# Fitting a minibinder to a leucine-rich repeat protein

The starting design is a 63-residue minibinder that lays three β-strands against the strands and loops of its target, a leucine-rich repeat domain-containing protein.

Target: MKKEGYLIDSKVVVGISEFRDFCDYGKIDGIIYLNFDGWGLESIPQEVFELKNLKSLSLEFNQITEIPKDISNLTSLKYLDVDYNQLTVLPEIIGEMRLLKSLGIMYNNISSLPISIKNLKNLKHIYLRGTKITQAPEFLKDWALDELTKTISPHIKKD

Starting design: QFFVAVVPYPEYSEELGMDLFAFRIHVYHDGEAYRRSVASPDEDTAKQLVEESIKETIEEINQ

Backbone model:
């Protein structure tokens, strides 16, 4: 079935076709939530990296092979979901995304996390099911693995 | 203000030997994003689970 893009509000864009219309009209500054799930994308559209107010980016069920270093331009981003793609690595630059709270990388070909992940002080969850990562890496040894959900979370230190 | 996006996704049940009716539910509120998933071998049940999941998520956020 053919997917259609739609606009829910000027702050929420679901679908690539509506996004391209916004780009053509130059009205992208107000976008806070962007959902491109299931659009057969092979790469993240370059205009996405201009969205300085973007807080949530969902790219689930695409064919994306890399996350370019420009991802760090998304300085307001709190939620990044790239589940069900063709990623083999996460770029080290992801550790500069200081507001990131949630990172979904399920069902990719990722075998390790960049050490810069330790710099993400707001990060609450990394979703790992279907990757080659079966335990929290040594540099995140304080993080707990939930075996049921295959999610890792930071250990809260005592005062 | 709540914004909701419901996105179907592929899910196969090895136990049942069939594809499920599966949905991601995205609830956006106040600069936050909440993601839930529901799945059922029965389409009407899956749709009911979507509606229930939206309601529960909004209730949780409002508490």
């Amino acid at each position: 079935m053919k997917k259609e893009g739609y606009l829910i509000d000027s702050k929420v864009v679901v679908g690539i076709s509506e996004f391209r219309d916004f780009c053509d009209y130059g009205k992208i500054d107000g976008i806070i939530y962007l959902n491109f799930d299931g659009w057969g994308l092979e790469s993240i559209p370059q205009e996405v990296f201009e969205l300085k107010n973007l807080k949530s980016l969902s790219l689930e069920f695409n064919q994306i092979t890399e996350i370019p270093k420009d991802i760090s331009n998304l300085t307001s981003l709190k939620y990044l979901d790239v589940d069900y793609n063709q990623l083999t690595v996460l770029p080290e630059i992801i550790g500069e995304m200081r507001l990131l709270k949630s990172l979904g990388i399920m069902y990719n070909n990722i075998s390790s996390l960049p050490i810069s992940i330790k710099n993400l002080k707001n990060l609450k969850h990394i979703y790992l099911r279907g990757t080659k990562i079966t335990q929290a890496p040594e540099f995140l040894k304080d993080w707990a693995l939930d075996e049921l959900t295959k999610t890792i979370s930071p250990h809260i230190k005592k005062d | 203000q709540f914004f909701v996006a419901v996105v179907p996704y592929p899910e196969y049940s090895e136990e049942l030997g069939m594809d499920l009716f599966a949905f991601r539910i995205h609830v956006y509120h106040d600069g936050e994003a909440y993601r839930r998933s529901v799945a059922s071998p029965d389409e009407d049940t899956a749709k009911q689970l979507v509606e229930e999941s939206i309601k529960e998520t909004i209730e949780e956020i409002n508490q």

On the binder's first strand, Phe3 rests against target Ile8, Asp9 and Val12, while Tyr9 and Pro10 meet target Phe61. On the second, Arg24 pairs with target Glu60, His26 hydrogen-bonds to target Asn35 and Asp37, and Tyr28 touches target Val12 and Tyr33. On the third, Glu32 forms salt bridges with target Lys78 and Lys101, and Arg35 with target Glu60, Asp81 and Asp83.

All structures, gains, losses and neutral effects described here are computed, not measured.

## 1. A5S/H29S/D44N

What do the substitutions A5S/H29S/D44N do to the starting design?

Result: Predicted affinity rises, and all three are carried forward. On the first strand, Ala5 only grazes the target, whereas Ser5 hydrogen-bonds to target Asn35. Ser29 gains a backbone hydrogen bond to target Tyr33, and helix position 44 makes no lasting contact either way. Binder Arg24 adds contacts with target Phe61 and Asp83, though some others lapse. No single substitution can be credited.

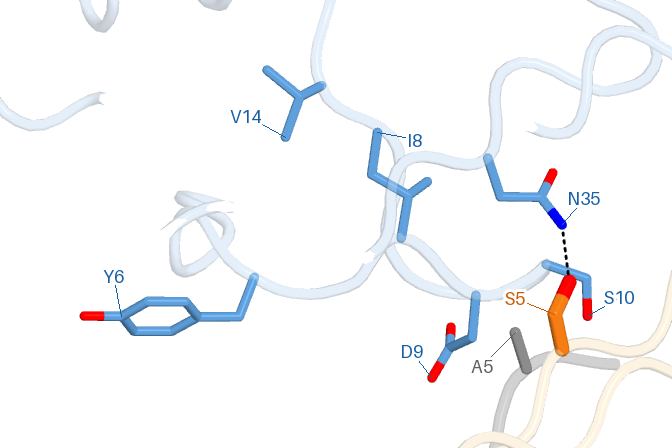
A5S with target residues including Tyr6, Val14 and Asn35 (old side chain gray, new orange, target blue). In every panel, a dashed line is a polar contact in that particular model; the text goes by what most predictions agree on, which may be fewer bonds.

## 2. S29D

How does S29D, at the end of the second strand, compare with the best design so far?

Result: Predicted affinity falls sharply. Ser29 makes a backbone hydrogen bond to target Tyr33, but the mutant cannot be placed reliably on the target. A negative charge beside binder Asp30 may unsettle the turn.

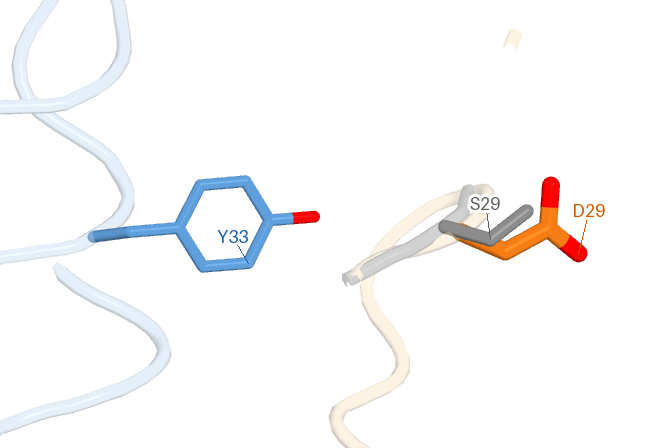
S29D beside target Tyr33.

## 3. R24Y

What follows from R24Y on the second strand?

Result: The mutant is a far poorer predicted binder. Arg24 lies against target Phe61 and forms salt bridges with target Glu60 and Asp83. With tyrosine, no dependable binding arrangement emerges, probably because a neutral ring cannot complement this acidic patch.

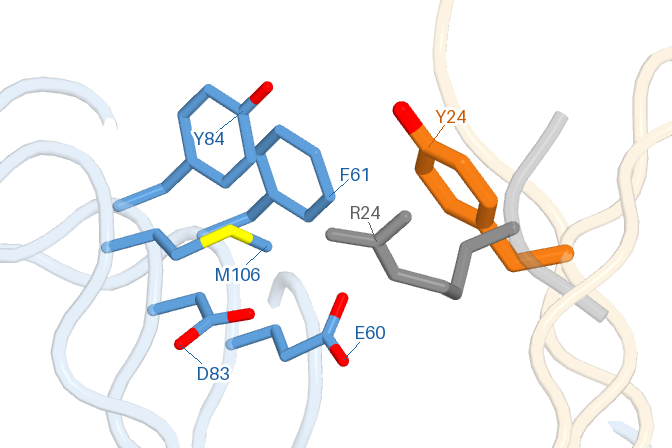
R24Y with target Glu60, Phe61 and Asp83.

## 4. V4A/Y9D/E11R

How does the first strand respond to V4A/Y9D/E11R?

Result: The combination is predicted to be very damaging. Unlike Tyr9, Asp9 reaches target Phe61 but not Tyr84. Arg11 touches target Tyr84 but lacks Glu11's hydrogen bond to it and salt bridge with target Arg129, which may now repel it. Position 4 loses only glancing contacts. The individual effects cannot be separated.

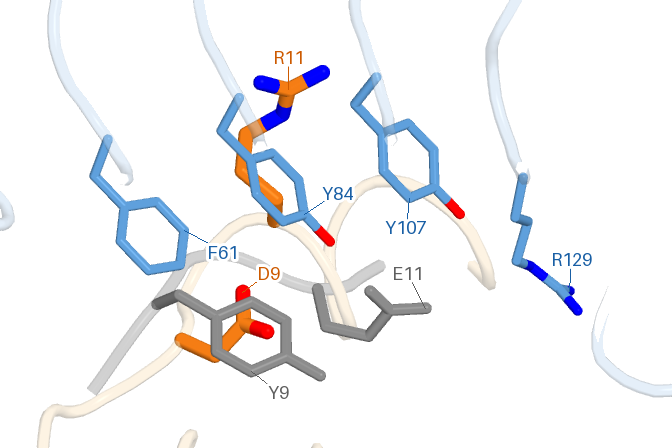
Y9D and E11R with target Phe61, Tyr84, Tyr107 and Arg129.

## 5. R35D

What happens when R35D reverses a charge on the third strand?

Result: Predicted affinity falls steeply. Arg35 pairs with target Glu60, Asp81 and Asp83 and leans on target Tyr127. Aspartate would plausibly be repelled by those carboxylates, and the mutant's placement becomes uncertain.

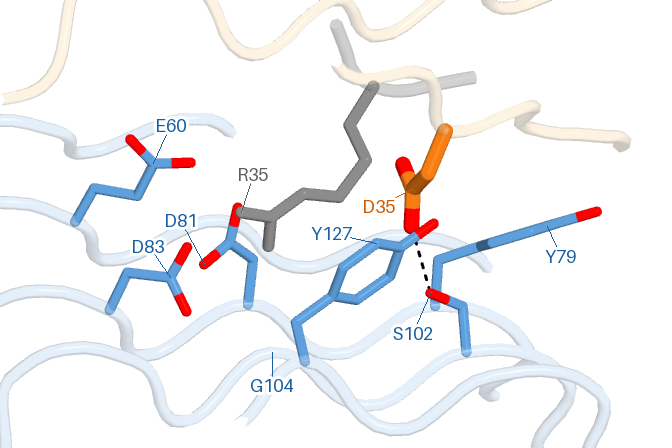
R35D with target Glu60, Asp81, Asp83 and Tyr127.

## 6. S5P

What is the effect of S5P in the first strand?

Result: This is a poorer predicted binder. Ser5 hydrogen-bonds to target Asn35, which proline merely brushes. Proline has neither a hydroxyl nor a backbone NH, so it may cost both that bond and some strand regularity.

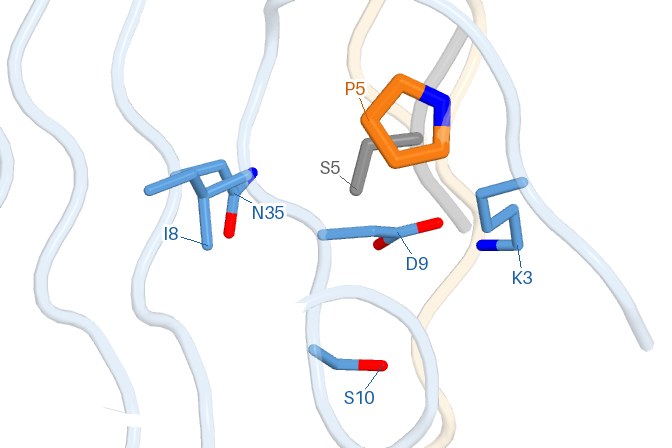
S5P with target residues including Asn35.

## 7. F3S/S5Q/R35Q

How does the triple mutant F3S/S5Q/R35Q fare?

Result: Its predicted affinity falls a long way. The substitutions remove Phe3's ring from target Leu7 and Tyr33, lengthen the side chain facing target Asn35, and neutralize Arg35 at the target's acidic patch. No trustworthy complex is obtained, and any of them could be responsible.

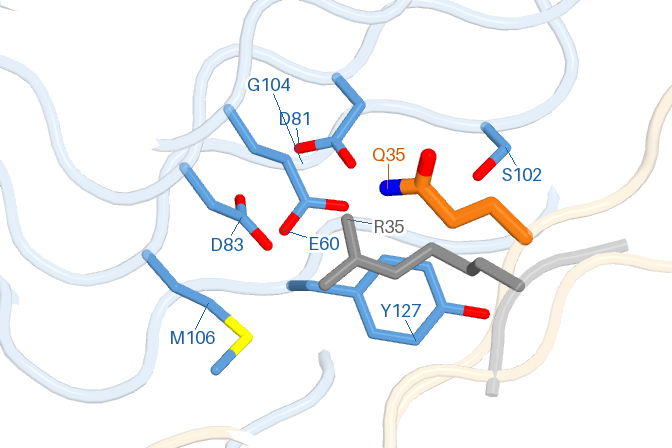
R35Q with target Glu60, Asp81, Asp83 and Tyr127.

## 8. V7F

What does V7F do by enlarging a first-strand side chain?

Result: It is predicted to be advantageous and joins the best design so far. Val7 contacts target Asp37 and Phe61, and Phe7 keeps these while also covering target Gly38. Glycine has no side chain, which probably leaves room for the broad ring.

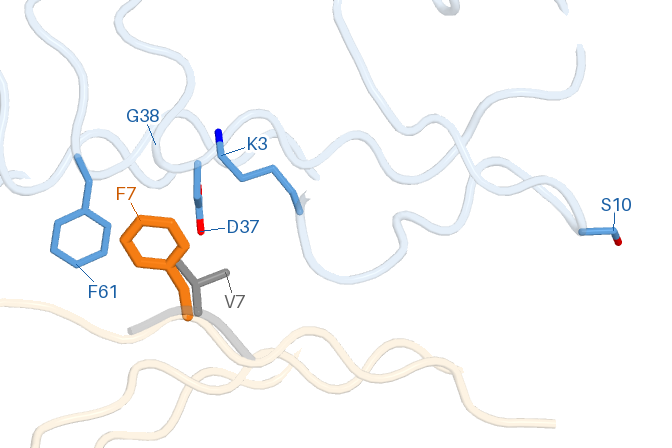
V7F with target Asp37, Gly38 and Phe61.

## 9. D30W

How does D30W affect the loop between the second and third strands?

Result: The substitution is predicted to be severely damaging. The backbone hydrogen bond to target Tyr33 survives, so the local contact does not explain it. The harm may be indirect: binder Tyr9 leaves target Tyr84, Arg24 leaves target Phe61, and His26 trades target Asp81 for Asn35.

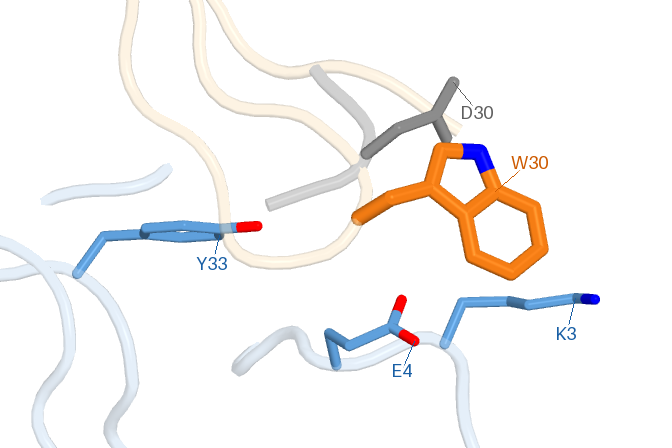
D30W with target Lys3, Glu4 and Tyr33.

## 10. P10T

What comes of replacing a first-strand proline through P10T?

Result: The mutant is a better predicted binder, and Thr10 is kept. The contacts do not show why. Pro10 skims target Tyr84, Thr10 has no persistent partner, and the links from binder Arg24 to target Phe61 and from binder Arg35 to target Glu60 disappear. Threonine may simply suit a β-strand better.

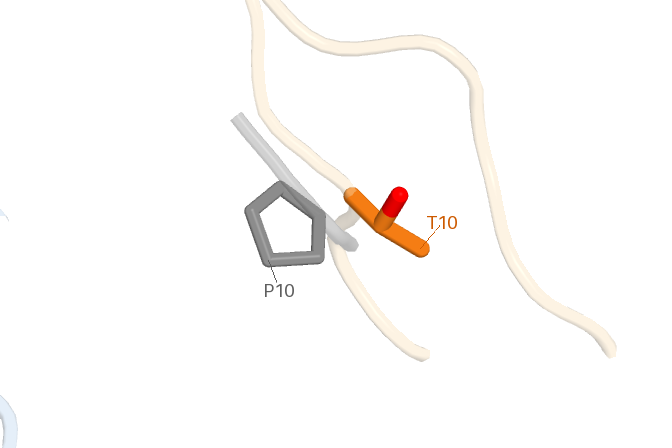
P10T, with no target residue near enough to draw.

## 11. E32F

What if E32F puts an aromatic ring on the third strand?

Result: Predicted affinity falls greatly. Glu32 forms salt bridges with target Lys78 and Lys101 and a hydrogen bond with target Tyr79. Phe32 touches all of these without such bonds, and the binder shifts. Packing alone seems unable to replace the polar pairing.

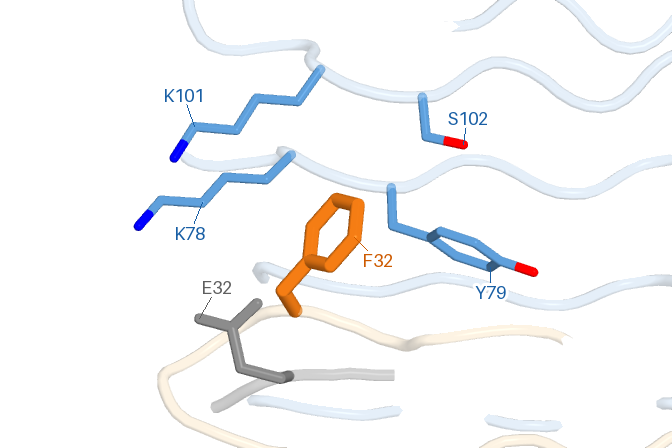
E32F with target Lys78, Tyr79, Lys101 and Ser102.

## 12. F7L

How does the aromatic-to-aliphatic substitution F7L turn out?

Result: It is predicted to be damaging. Leu7 retains target Phe61 and reaches target Lys3, but gives up Phe7's contacts with target Asp37 and Gly38. Since valine also does less well than phenylalanine, shape appears to matter beyond hydrophobicity.

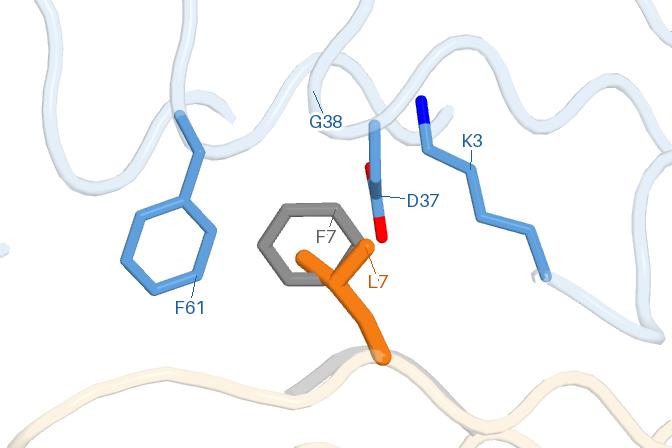
F7L with target Lys3, Asp37, Gly38 and Phe61.

## 13. S5D/H26F/E32D

What results from S5D/H26F/E32D, one substitution in each strand?

Result: The mutant is a much poorer predicted binder, with no clear position on the target. Phe26 cannot reproduce His26's current hydrogen bonds to target Glu60 and Asp81, Asp5 adds charge at the position facing target Asn35, and Asp32 may fall short of the target lysines. Which matters most is unresolved.

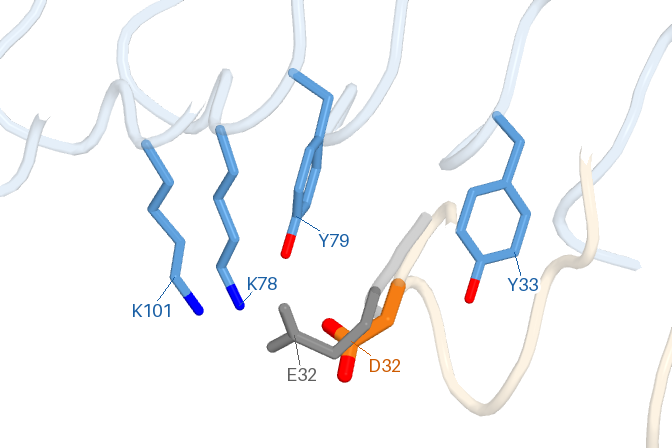
E32D, overlaid on the earlier design's pose, with target Tyr33, Lys78, Tyr79 and Lys101.

## 14. R35L

How does a hydrophobic side chain, introduced by R35L, perform?

Result: There is a large fall in predicted affinity. Arg35 pairs with target Asp81 and Asp83 and rests on target Tyr127, whereas leucine hardly reaches the acidic patch. Together with R35D, this suggests a need for length and positive charge.

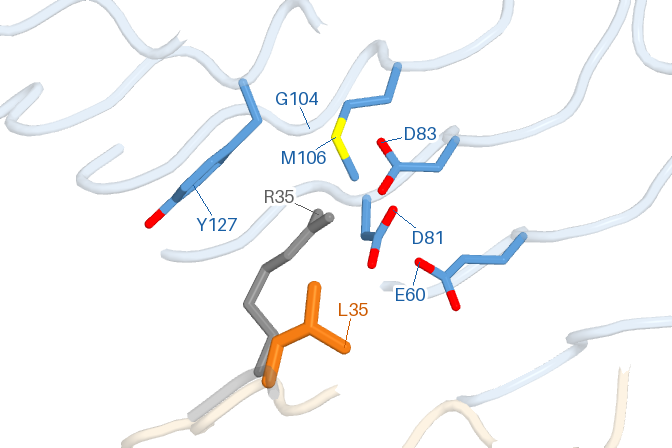
R35L with target Glu60, Asp81, Asp83 and Tyr127.

## 15. R24H

Where does R24H stand against the best design so far?

Result: Predicted affinity falls. His24 hydrogen-bonds to target Glu60 and touches target Phe61, but lacks Arg24's salt bridges with target Glu60 and Asp83. As with tyrosine, a mostly neutral ring seems a poor stand-in for arginine's charge.

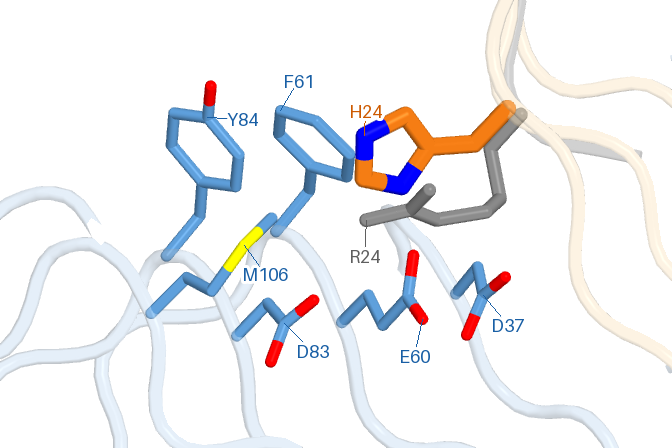
R24H with target Glu60, Phe61 and Asp83.

## 16. D30E

What changes when D30E lengthens the loop's acidic side chain?

Result: The substitution is predicted to be tolerated, with essentially no change, and Asp30 stays. Both residues make the backbone hydrogen bond to target Tyr33. Tryptophan does too, so the loop may prefer a smaller or acidic side chain for other reasons.

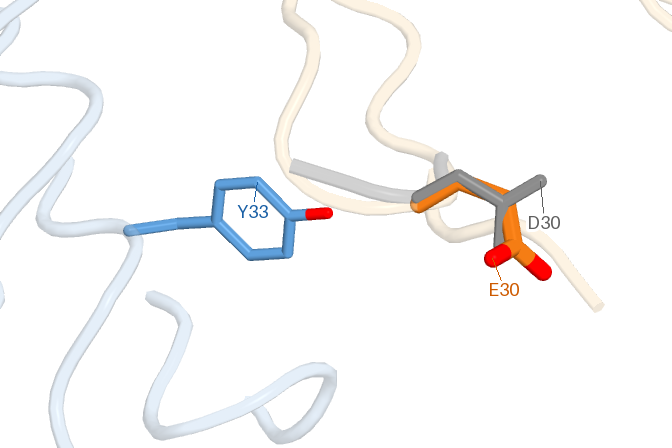
D30E beside target Tyr33.

## 17. Y28I

What does Y28I do on the second strand?

Result: It gives a far poorer predicted binder. Tyr28 sits against target Tyr33 and Ser56 and hydrogen-bonds to target Asn35, whereas Ile28 contacts target Leu7 and Tyr33. The binder moves, and its Asp30 and Gly31 lose their backbone bonds to target Tyr33, suggesting that Tyr28 helps position the loop.

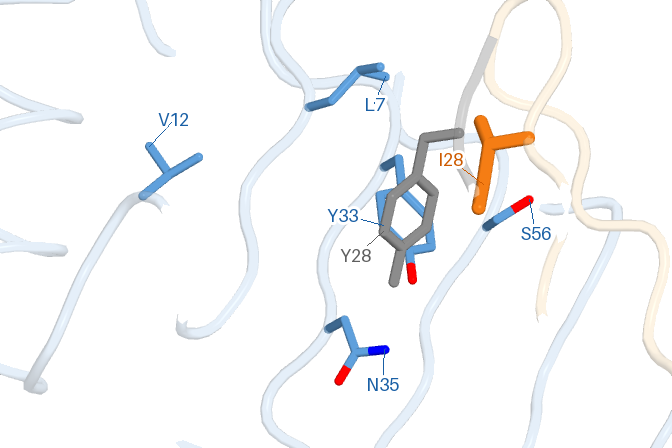
Y28I with target Leu7, Tyr33, Asn35 and Ser56.

## What this target wants from a binder

The best design overall carries A5S/V7F/P10T/H29S/D44N. It is a far better predicted binder than the start, with a confidently modelled interface.

Final design: QFFVSVFPYTEYSEELGMDLFAFRIHVYSDGEAYRRSVASPDENTAKQLVEESIKETIEEINQ

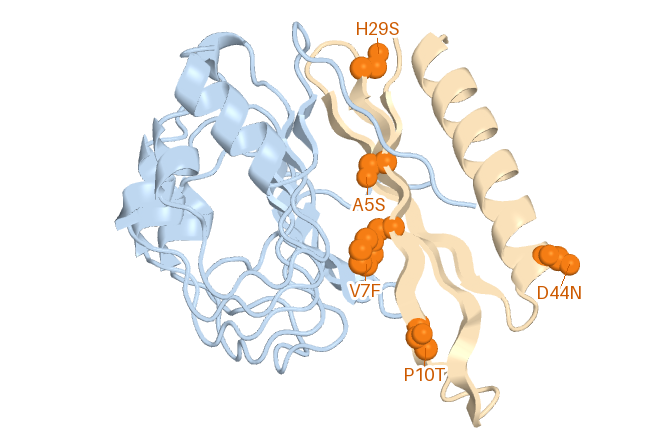
The final complex, with the target pale blue, the binder pale orange and side chains that differ from the start as orange spheres.

The predictions favor matched charges: long, positive side chains at binder positions 24 and 35 for target Glu60, Asp81 and Asp83, and glutamate at 32 for target Lys78 and Lys101. They also favor aromatic rings, with binder Phe7 over target Asp37, Gly38 and Phe61, and binder Tyr28 against target Tyr33 and Asn35. Serine at binder position 5 supplies a hydrogen bond to target Asn35. Binder Phe3 and Tyr9 add packing and His26 adds hydrogen bonds, though none of these is tested alone.

In the binder, the predictions argue against removing the paired charges, replacing the rings at 7 and 28 with aliphatic side chains, or placing proline at strand positions 5 and 10. Around the loop that bonds to target Tyr33, they disfavor aspartate at 29 and tryptophan at 30, where they favor aspartate or glutamate about equally.